# Side-chain changes in a nanobody directed at a CoA-binding domain

The target is a CoA-binding domain-containing protein from Bacteroidota: METSNDKKLTVVLGASPNPERYSNMAVNRLKAKGHPVVAIGKRAATIGDTPVITDHPSLEKVDTVTMYLNPLAQKEYYDYILQLQPRRIIFNPGAENEELEQIAREHNIQPVEACTLVMLSTGQF

The starting binder is a nanobody of 115 residues: QLQLVESGGGLVQAGGSMRLSCAASRNSDIAIMGWHRQAPGKQRELVAKIGFDWTEYADSVKGRFTISRDNTKNTVYLQMNSLKVEDTAVYYCAATTYTDDGKYWGQGTQVTVSS

Here is the predicted structure of the unmutated complex.
Amino acid sequence: METSNDKKLTVVLGASPNPERYSNMAVNRLKAKGHPVVAIGKRAATIGDTPVITDHPSLEKVDTVTMYLNPLAQKEYYDYILQLQPRRIIFNPGAENEELEQIAREHNIQPVEACTLVMLSTGQF
Amino acid sequence: QLQLVESGGGLVQAGGSMRLSCAASRNSDIAIMGWHRQAPGKQRELVAKIGFDWTEYADSVKGRFTISRDNTKNTVYLQMNSLKVEDTAVYYCAATTYTDDGKYWGQGTQVTVSS
């Protein structure tokens, strides 16, 4: 059994306690694959044993921000994302944002347009 | 702004088959599509739903109904076999997106199974 020595600290922006939301499924699947998760949403809640927080904590060595917010809602997170300095931002379908993608490139953050759940299922995460 | 349009409902004899279709007005951000039904005097209940690589079915329809999805046409299908009078209901298409809160619903299509 391969262990995940490539544990990737992942911030989920737009996390939801609603189990019918893919952001909810992503938190669960990331944890099941051994990735540390910080779930940030608009209301405090839990997803399994993972809190959904509303504050924007400083975090070190963030590998991935996975985006589940639409482009308008993303605007309030631009400064926070730059503060996190993630290696990459995954823009899930419907979250694509040319403005933030350009900002990311200018700050050496890789923009990736993909479905996080598909990446996890196919081993491309 | 996402619109769902069901088709394929009608009258069918018990033991028969029917295929429902639901077309979505856009394609790129739909996460889950599915079918719910509401019989007279009852609560709306899940029938089947389909994600990117998984399906889920209500126990009452397992083995008889099959959900499938054609992403090139933004369409979900429900193949209903071995229909029973108890399957009589208004069938509603439902969808969720990756980013929007809430669930989108179609107008419903009547399925009536006669004995």

The target site comprises the helical residues Tyr22, Met25, Arg29, Leu117, Val118 and Ser121, together with loops bearing Glu20, Arg21, Tyr68 to Asn70, Asn92 to Ala95, and Cys115. At the outset, all three of the nanobody's binding loops, CDR1, CDR2 and CDR3, touch target Tyr22. Numbering is sequential along each chain and follows no antibody scheme.

All structures and binding effects are computed rather than measured, and may be mistaken. Each round changes the running best and is judged against it.

## 1. Position 54

The first change puts phenylalanine in place of Trp54, a CDR2 residue resting on target Met25. Under this variant, interaction with the target is predicted to be strongly favoured, and it becomes the running best. Phe54 keeps the Met25 contact, while binder Asp53 gains a salt bridge to target Arg29. The smaller ring may let its charged neighbour approach more closely.

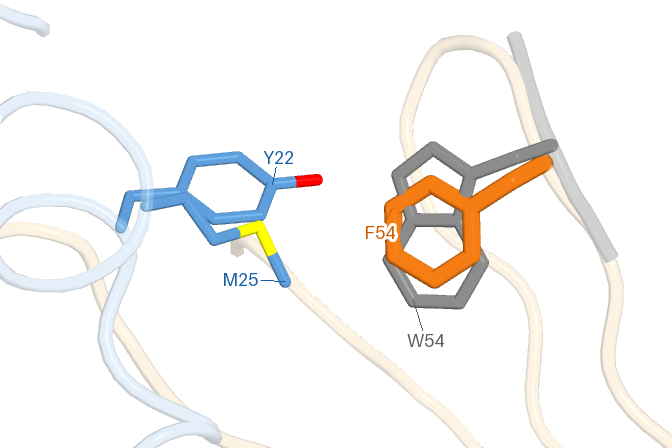
Phenylalanine (orange) in place of Trp54 (gray), with target Tyr22 and Met25 (blue). Here and below, any dashes link polar atoms that lie close in one sampled model; the text goes by what most predictions agree on, which may be fewer bonds.

## 2. Position 52

Tryptophan is tried in place of Phe52, which lies against target Tyr22, Arg29, Leu117 and Val118 and has a backbone hydrogen bond to Tyr22. As a result, predicted affinity decreases, and the change is dropped. Trp52 keeps the hydrogen bond but packs against Val118 alone. Salt bridges from binder Lys49 and Asp101 to target Glu20 and Lys42, respectively, also disappear, suggesting that the larger ring shifts the binder.

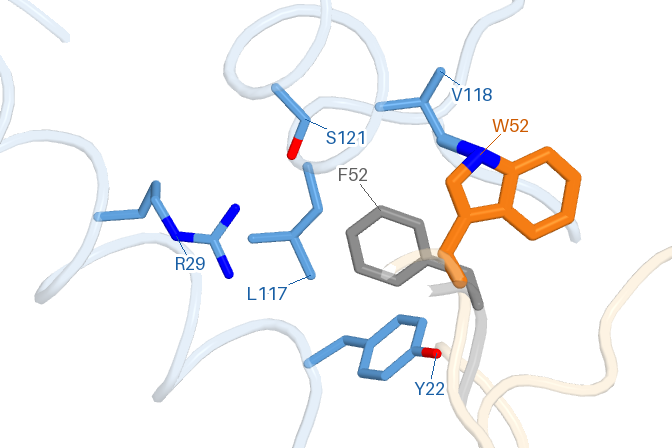
Tryptophan in place of Phe52, with target Tyr22, Arg29, Leu117 and Val118.

## 3. Positions 52 and 100

This round pairs valine in place of Phe52, on that same largely hydrophobic patch, with glutamate in place of Asp100, which has a backbone hydrogen bond to target Arg21. Together they are predicted to make a much tighter binder than the running best, and both are carried forward.

Val52 keeps its hydrogen bond and fits against target Tyr22, Cys115 and Val118, while binder Phe54 now reaches Tyr22 too. Glu100 preserves the Arg21 bond. Compact valine plausibly seats CDR2 better, although the two changes cannot be credited separately.

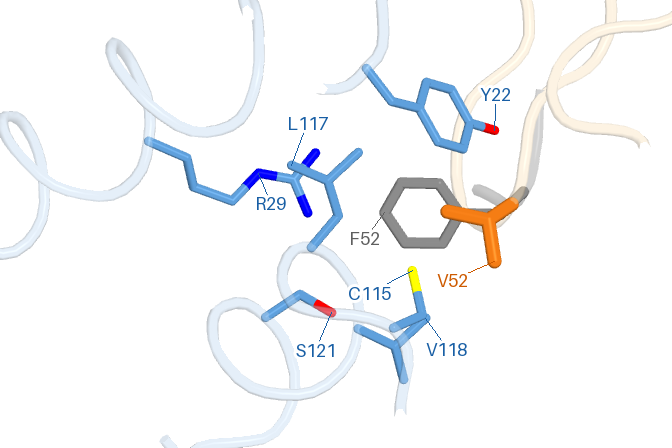
Valine in place of Phe52, with target Tyr22, Cys115, Leu117 and Val118.

## 4. Positions 31 and 32

CDR1 receives leucine in place of Ala31 and tryptophan in place of Ile32. Both original residues touch target Tyr22, Ala31 also through a backbone hydrogen bond. The variant's computed affinity is far lower than that of the running best, so it is discarded. No reliable bound arrangement emerges, perhaps because the added bulk crowds Tyr22.

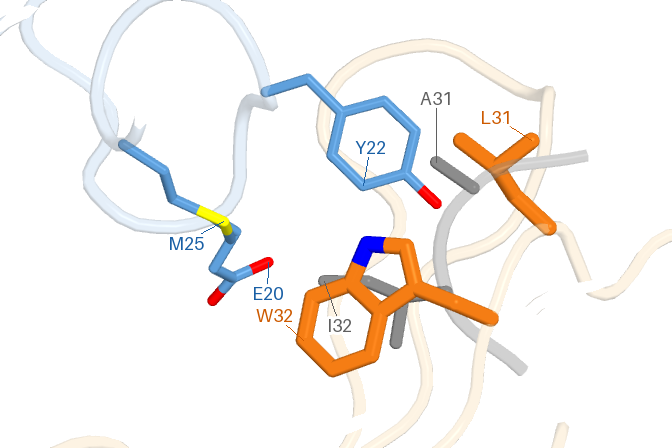
Leucine in place of Ala31 and tryptophan in place of Ile32, with target Glu20, Tyr22 and Met25.

## 5. Positions 56 and 98

Asparagine in place of Glu56 accompanies methionine in place of Tyr98. Glu56 has no consistent partner, whereas Tyr98, in CDR3, lies against target Tyr22, Pro93 and Cys115. The prediction is that this variant binds much worse, and it is set aside. Met98 loses Cys115, Asn56 remains unengaged, and binder Ile32 picks up target Glu20. A flexible chain may substitute poorly for a flat ring, though neither change is isolated.

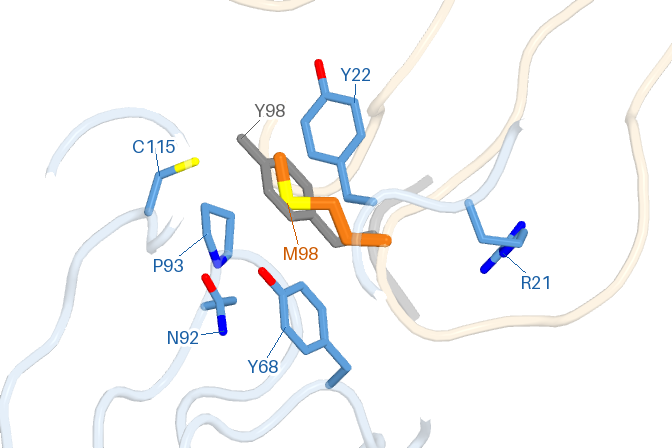
Methionine in place of Tyr98, with target Tyr22, Pro93 and Cys115.

## 6. Position 28

Phenylalanine goes in place of Ser28, a CDR1 residue that only grazes target Pro93. If this change is made, binding is expected to be poorer, so serine stays. Phe28 merely brushes target Pro93 and Gly94, while binder Thr99 loses its packing against target Asn70 and Gly94. The ring seems to disturb existing contacts while adding little.

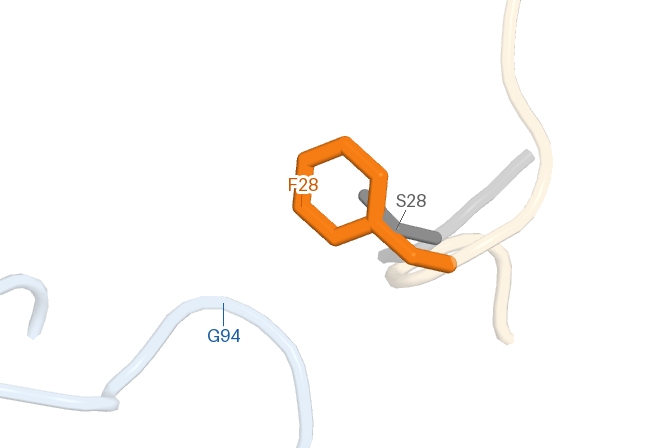
Phenylalanine in place of Ser28, with target Gly94.

## 7. Positions 98 and 101

Arginine in place of Tyr98 is combined with proline in place of Asp101. The tyrosine contacts target Tyr22, Pro93 and Cys115; the aspartate scarcely reaches target Arg21. Under this variant, the modelled interaction is strongly disfavoured, and neither change is kept. The binder cannot be placed with confidence. A charge on a largely nonpolar surface, a proline constraining CDR3, or both could be responsible.

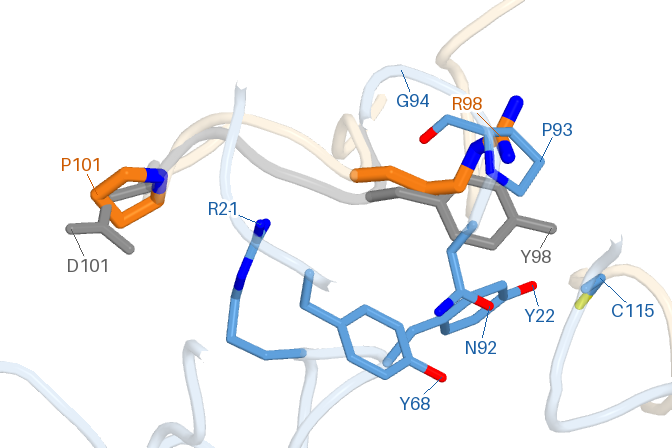
Arginine in place of Tyr98 and proline in place of Asp101, overlaid on the earlier pose, with target Arg21, Tyr22 and Pro93.

## 8. Position 98

Phenylalanine in place of Tyr98 removes only the hydroxyl from the ring that meets target Tyr22, Pro93 and Cys115. As a result, computed affinity falls sharply, and tyrosine is retained. Phe98 touches the same residues, so the contacts do not explain the loss. The hydroxyl appears to matter, although no hydrogen-bonding partner is identified for it.

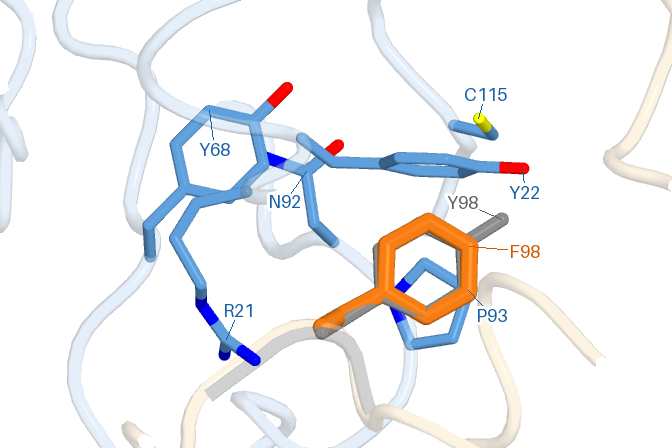
Phenylalanine in place of Tyr98, with target Tyr22, Asn92, Pro93 and Cys115.

## 9. Position 53

Lysine is put in place of Asp53, which forms a salt bridge with target Arg29 and a hydrogen bond with target Ser121. This is predicted to make a far looser binder, and aspartate remains. The variant has no dependable pose, probably because reversing the charge turns attraction to Arg29 into repulsion.

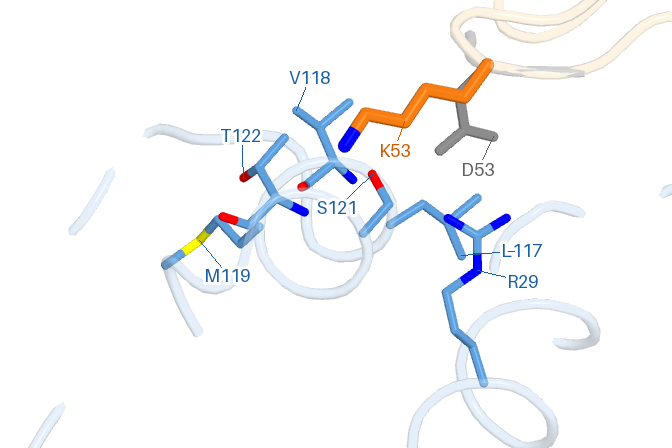
Lysine in place of Asp53, overlaid on the earlier pose, with target Arg29 and Ser121.

## 10. Positions 31 and 98

Isoleucine in place of Ala31 and phenylalanine in place of Tyr98 alter two residues that lean on target Tyr22. Compared with that of the running best, the variant's predicted affinity is much lower, and it is dropped. Its placement on the target is uncertain. Since Phe98 is costly alone, this says little about isoleucine.

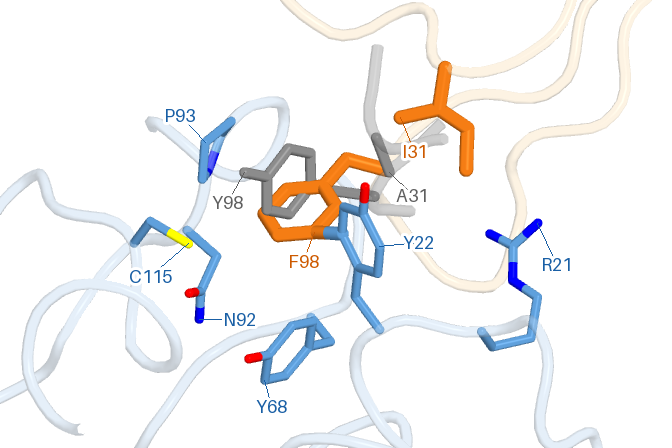
Isoleucine in place of Ala31 and phenylalanine in place of Tyr98, with target Tyr22, Pro93 and Cys115.

## 11. Positions 49 and 98

Here valine stands in place of Lys49, which lightly touches target Glu20, and tryptophan in place of Tyr98, the partner of target Tyr22, Pro93 and Cys115. This variant is computed to bind far worse and is not kept. It settles into no convincing pose. The indole may be too large for the tyrosine's space, but losing a positive charge near Glu20 could also contribute.

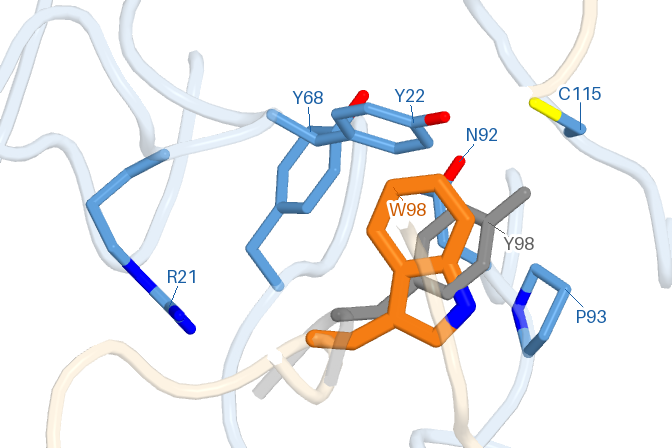
Tryptophan in place of Tyr98, overlaid on the earlier pose, with target Tyr22, Pro93 and Cys115.

## 12. Positions 102 and 103

CDR3 takes glutamine in place of Gly102, which skims target Arg21, and asparagine in place of Lys103, which forms a salt bridge with target Glu20. If both changes are made, binding is expected to be better, and the variant becomes the running best.

Asn103 hydrogen-bonds to Arg21, while Gln102 remains marginal. Backbone hydrogen bonding to Arg21 moves from binder Thr97 and Glu100 to Asp101. Removing a positive charge near the arginine may help the loop settle around it, though replacing the flexible glycine could matter too.

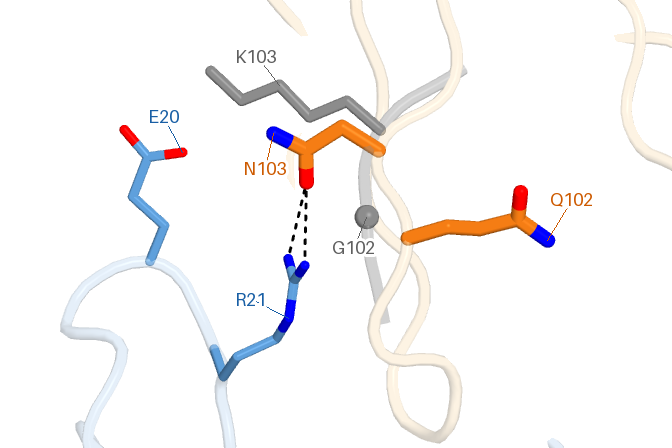
Glutamine in place of Gly102 and asparagine in place of Lys103, with target Glu20 and Arg21.

## 13. Positions 29 and 102

Tryptophan in place of Asp29 comes with alanine in place of Gln102. The aspartate grazes target Pro93 and Gly94, and the glutamine target Arg21. Under this variant, interaction is predicted to be strongly disfavoured, so the running best stands. Trp29 rests more fully on Pro93 and Gly94, but binder Asp101 loses its backbone bond to Arg21. The added packing apparently fails to offset a disturbance that either change might cause.

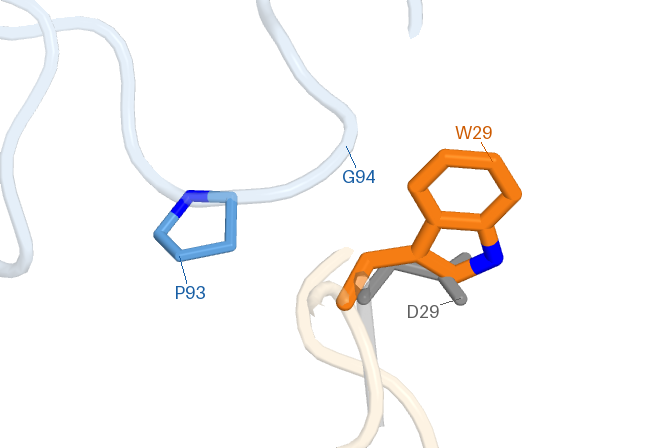
Tryptophan in place of Asp29, with target Pro93 and Gly94.

## 14. Positions 52 and 98

This round tests tryptophan in place of Val52 and isoleucine in place of Tyr98. Both original residues contact target Tyr22 and Cys115; the valine also meets target Leu117 and Val118, and the tyrosine target Asn92 and Pro93. As a result of the changes, modelled affinity decreases, and neither is adopted.

Trp52 spreads onto target Met25 and Arg29, and Ile98 reaches target Tyr68 and Arg21. However, both leave Cys115, binder positions 31 and 52 lose their backbone bonds to Tyr22, and binder Asp53 loses target Ser121. Binder Glu56 also nears the like-charged target Glu20. The binder seems to shift into a less complementary position.

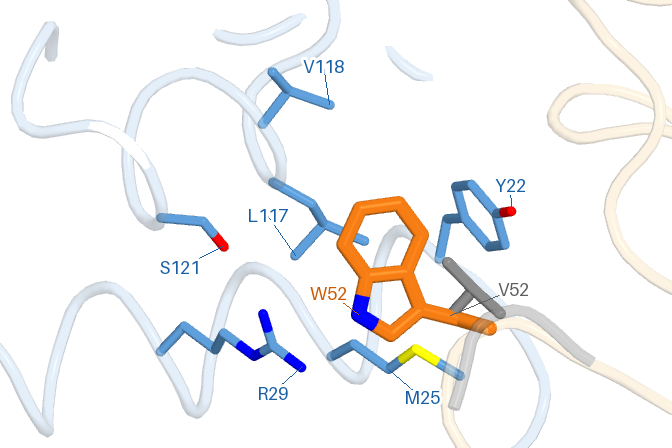
Tryptophan in place of Val52, the old binder overlaid on the new pose, with target Tyr22, Met25 and Arg29.

## 15. Positions 31 and 103

Leucine in place of Ala31 is paired with glutamate in place of Asn103, altering residues hydrogen-bonded to target Tyr22 and Arg21, respectively. The pair is expected to make a much looser binder and is discarded. No trustworthy pose is found. Leucine may crowd Tyr22, or glutamate may be repelled by target Glu20.

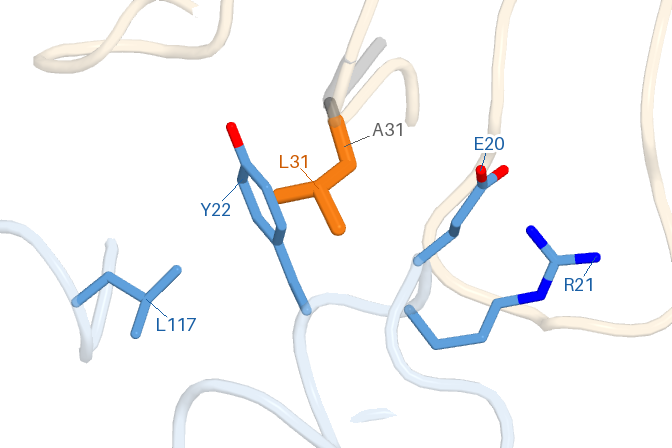
Leucine in place of Ala31, overlaid on the earlier pose, with target Glu20, Arg21 and Tyr22.

## 16. Position 54

Tryptophan returns in place of Phe54, which now touches target Tyr22 and Met25. The variant's computed affinity is lower than that of the running best, so phenylalanine stays. Trp54 contacts only Met25. As in round 1, the smaller ring appears to fit this helix better.

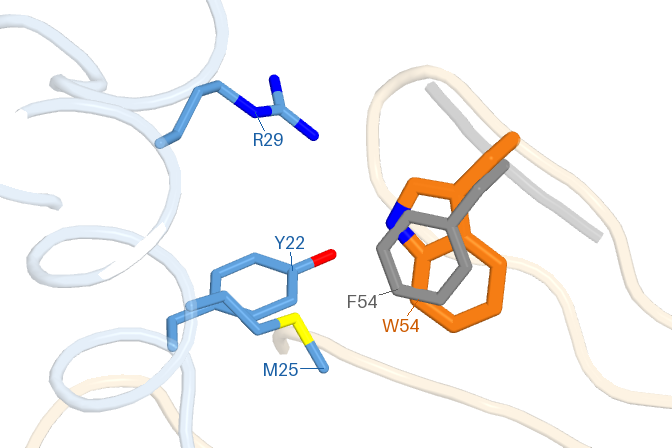
Tryptophan in place of Phe54, with target Tyr22, Met25 and Arg29.

## 17. Position 31

Arginine is tried in place of Ala31, which sits against target Tyr22 and shares a backbone hydrogen bond with it. This variant is predicted to bind far worse, and alanine is kept. With no well-defined complex to inspect, a plausible reading is that a long, charged side chain cannot fit where a methyl group does.

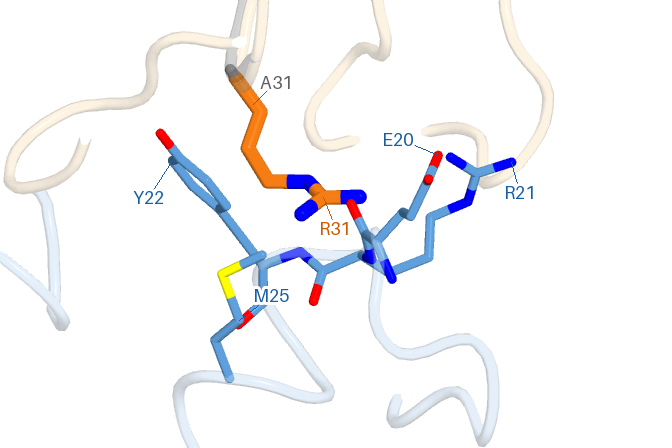
Arginine in place of Ala31, overlaid on the earlier pose, with target Arg21, Tyr22 and Met25.

## 18. Positions 31 and 96

Proline goes in place of Ala31, beside target Tyr22, and aspartate in place of Thr96, which brushes target Glu20 and Arg21. With both changes, binding is expected to be much poorer, and neither survives. The pose is unresolved. Proline, rigid and lacking an amide hydrogen, might disrupt the backbone bond to Tyr22, while aspartate might repel Glu20.

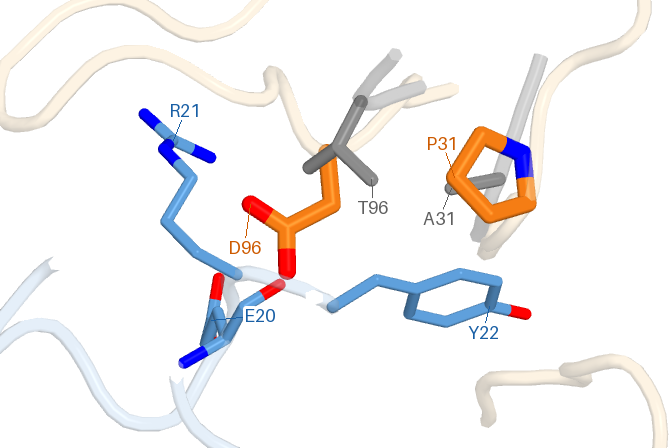
Proline in place of Ala31 and aspartate in place of Thr96, overlaid on the earlier pose, with target Glu20, Arg21 and Tyr22.

## 19. Position 32

Leucine in place of Ile32 moves the branch point of a side chain touching target Tyr22. Under this variant, the predicted interaction is essentially unaffected, and the running best is unchanged. Leu32 lies against target Glu20 instead. Binder Lys49 loses its salt bridge to Glu20, while binder Asn103 and Glu100 gain hydrogen bonds to target Glu20 and Arg21, respectively. These exchanges may roughly cancel.

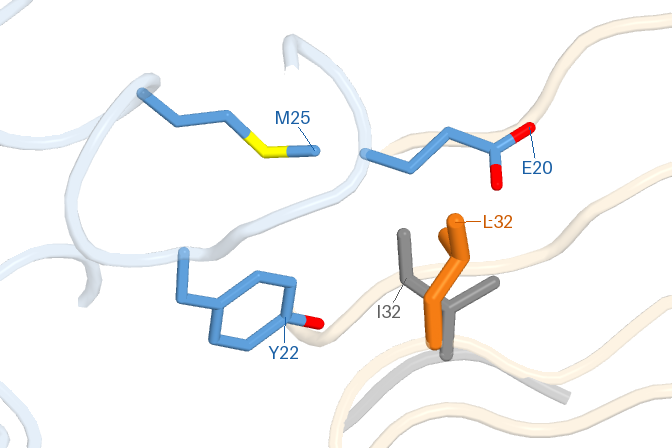
Leucine in place of Ile32, with target Glu20, Tyr22 and Met25.

## What the target favours

The best design comes from round 12 and is predicted to bind far better than the start. It carries Val52, Phe54, Glu100, Gln102 and Asn103: QLQLVESGGGLVQAGGSMRLSCAASRNSDIAIMGWHRQAPGKQRELVAKIGVDFTEYADSVKGRFTISRDNTKNTVYLQMNSLKVEDTAVYYCAATTYTEDQNYWGQGTQVTVSS

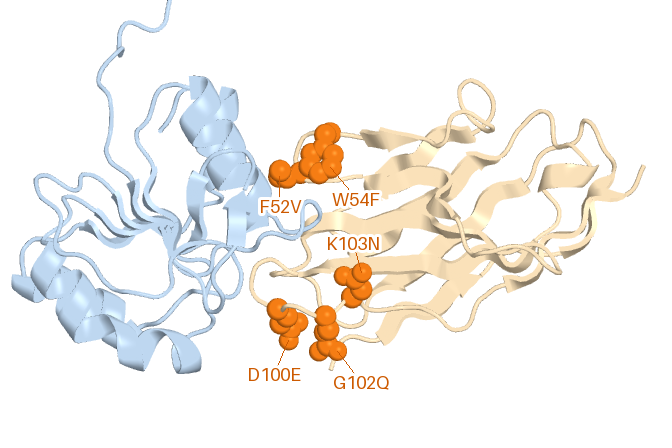
The final complex, with the target pale blue, the binder pale orange and side chains differing from the start as orange spheres.

The predictions favour a binder that closely surrounds target Tyr22, using a small alanine at 31, compact valine at 52, phenylalanine at 54 and tyrosine at 98, where even phenylalanine is a poor substitute. Position 32 accepts isoleucine or leucine.

Around this core, they favour complementary polar groups: binder Asp53 facing target Arg29 and Ser121, binder Lys49 near target Glu20, and binder Asp101 and Asn103 hydrogen-bonded to target Arg21. Binder Thr99 covers the target loops around Tyr68 and Gly94. Support is firmest for Asp53, Phe54 and Tyr98; Val52 and Asn103 enter only in pairs, and Thr99 is never varied.

The predictions argue against tryptophan at binder positions 52 and 54, bulk at 31, a positive charge at 53 and replacement of Tyr98. Nor do they reward large rings at the peripheral positions 28 and 29, where new contacts come with the loss of established ones.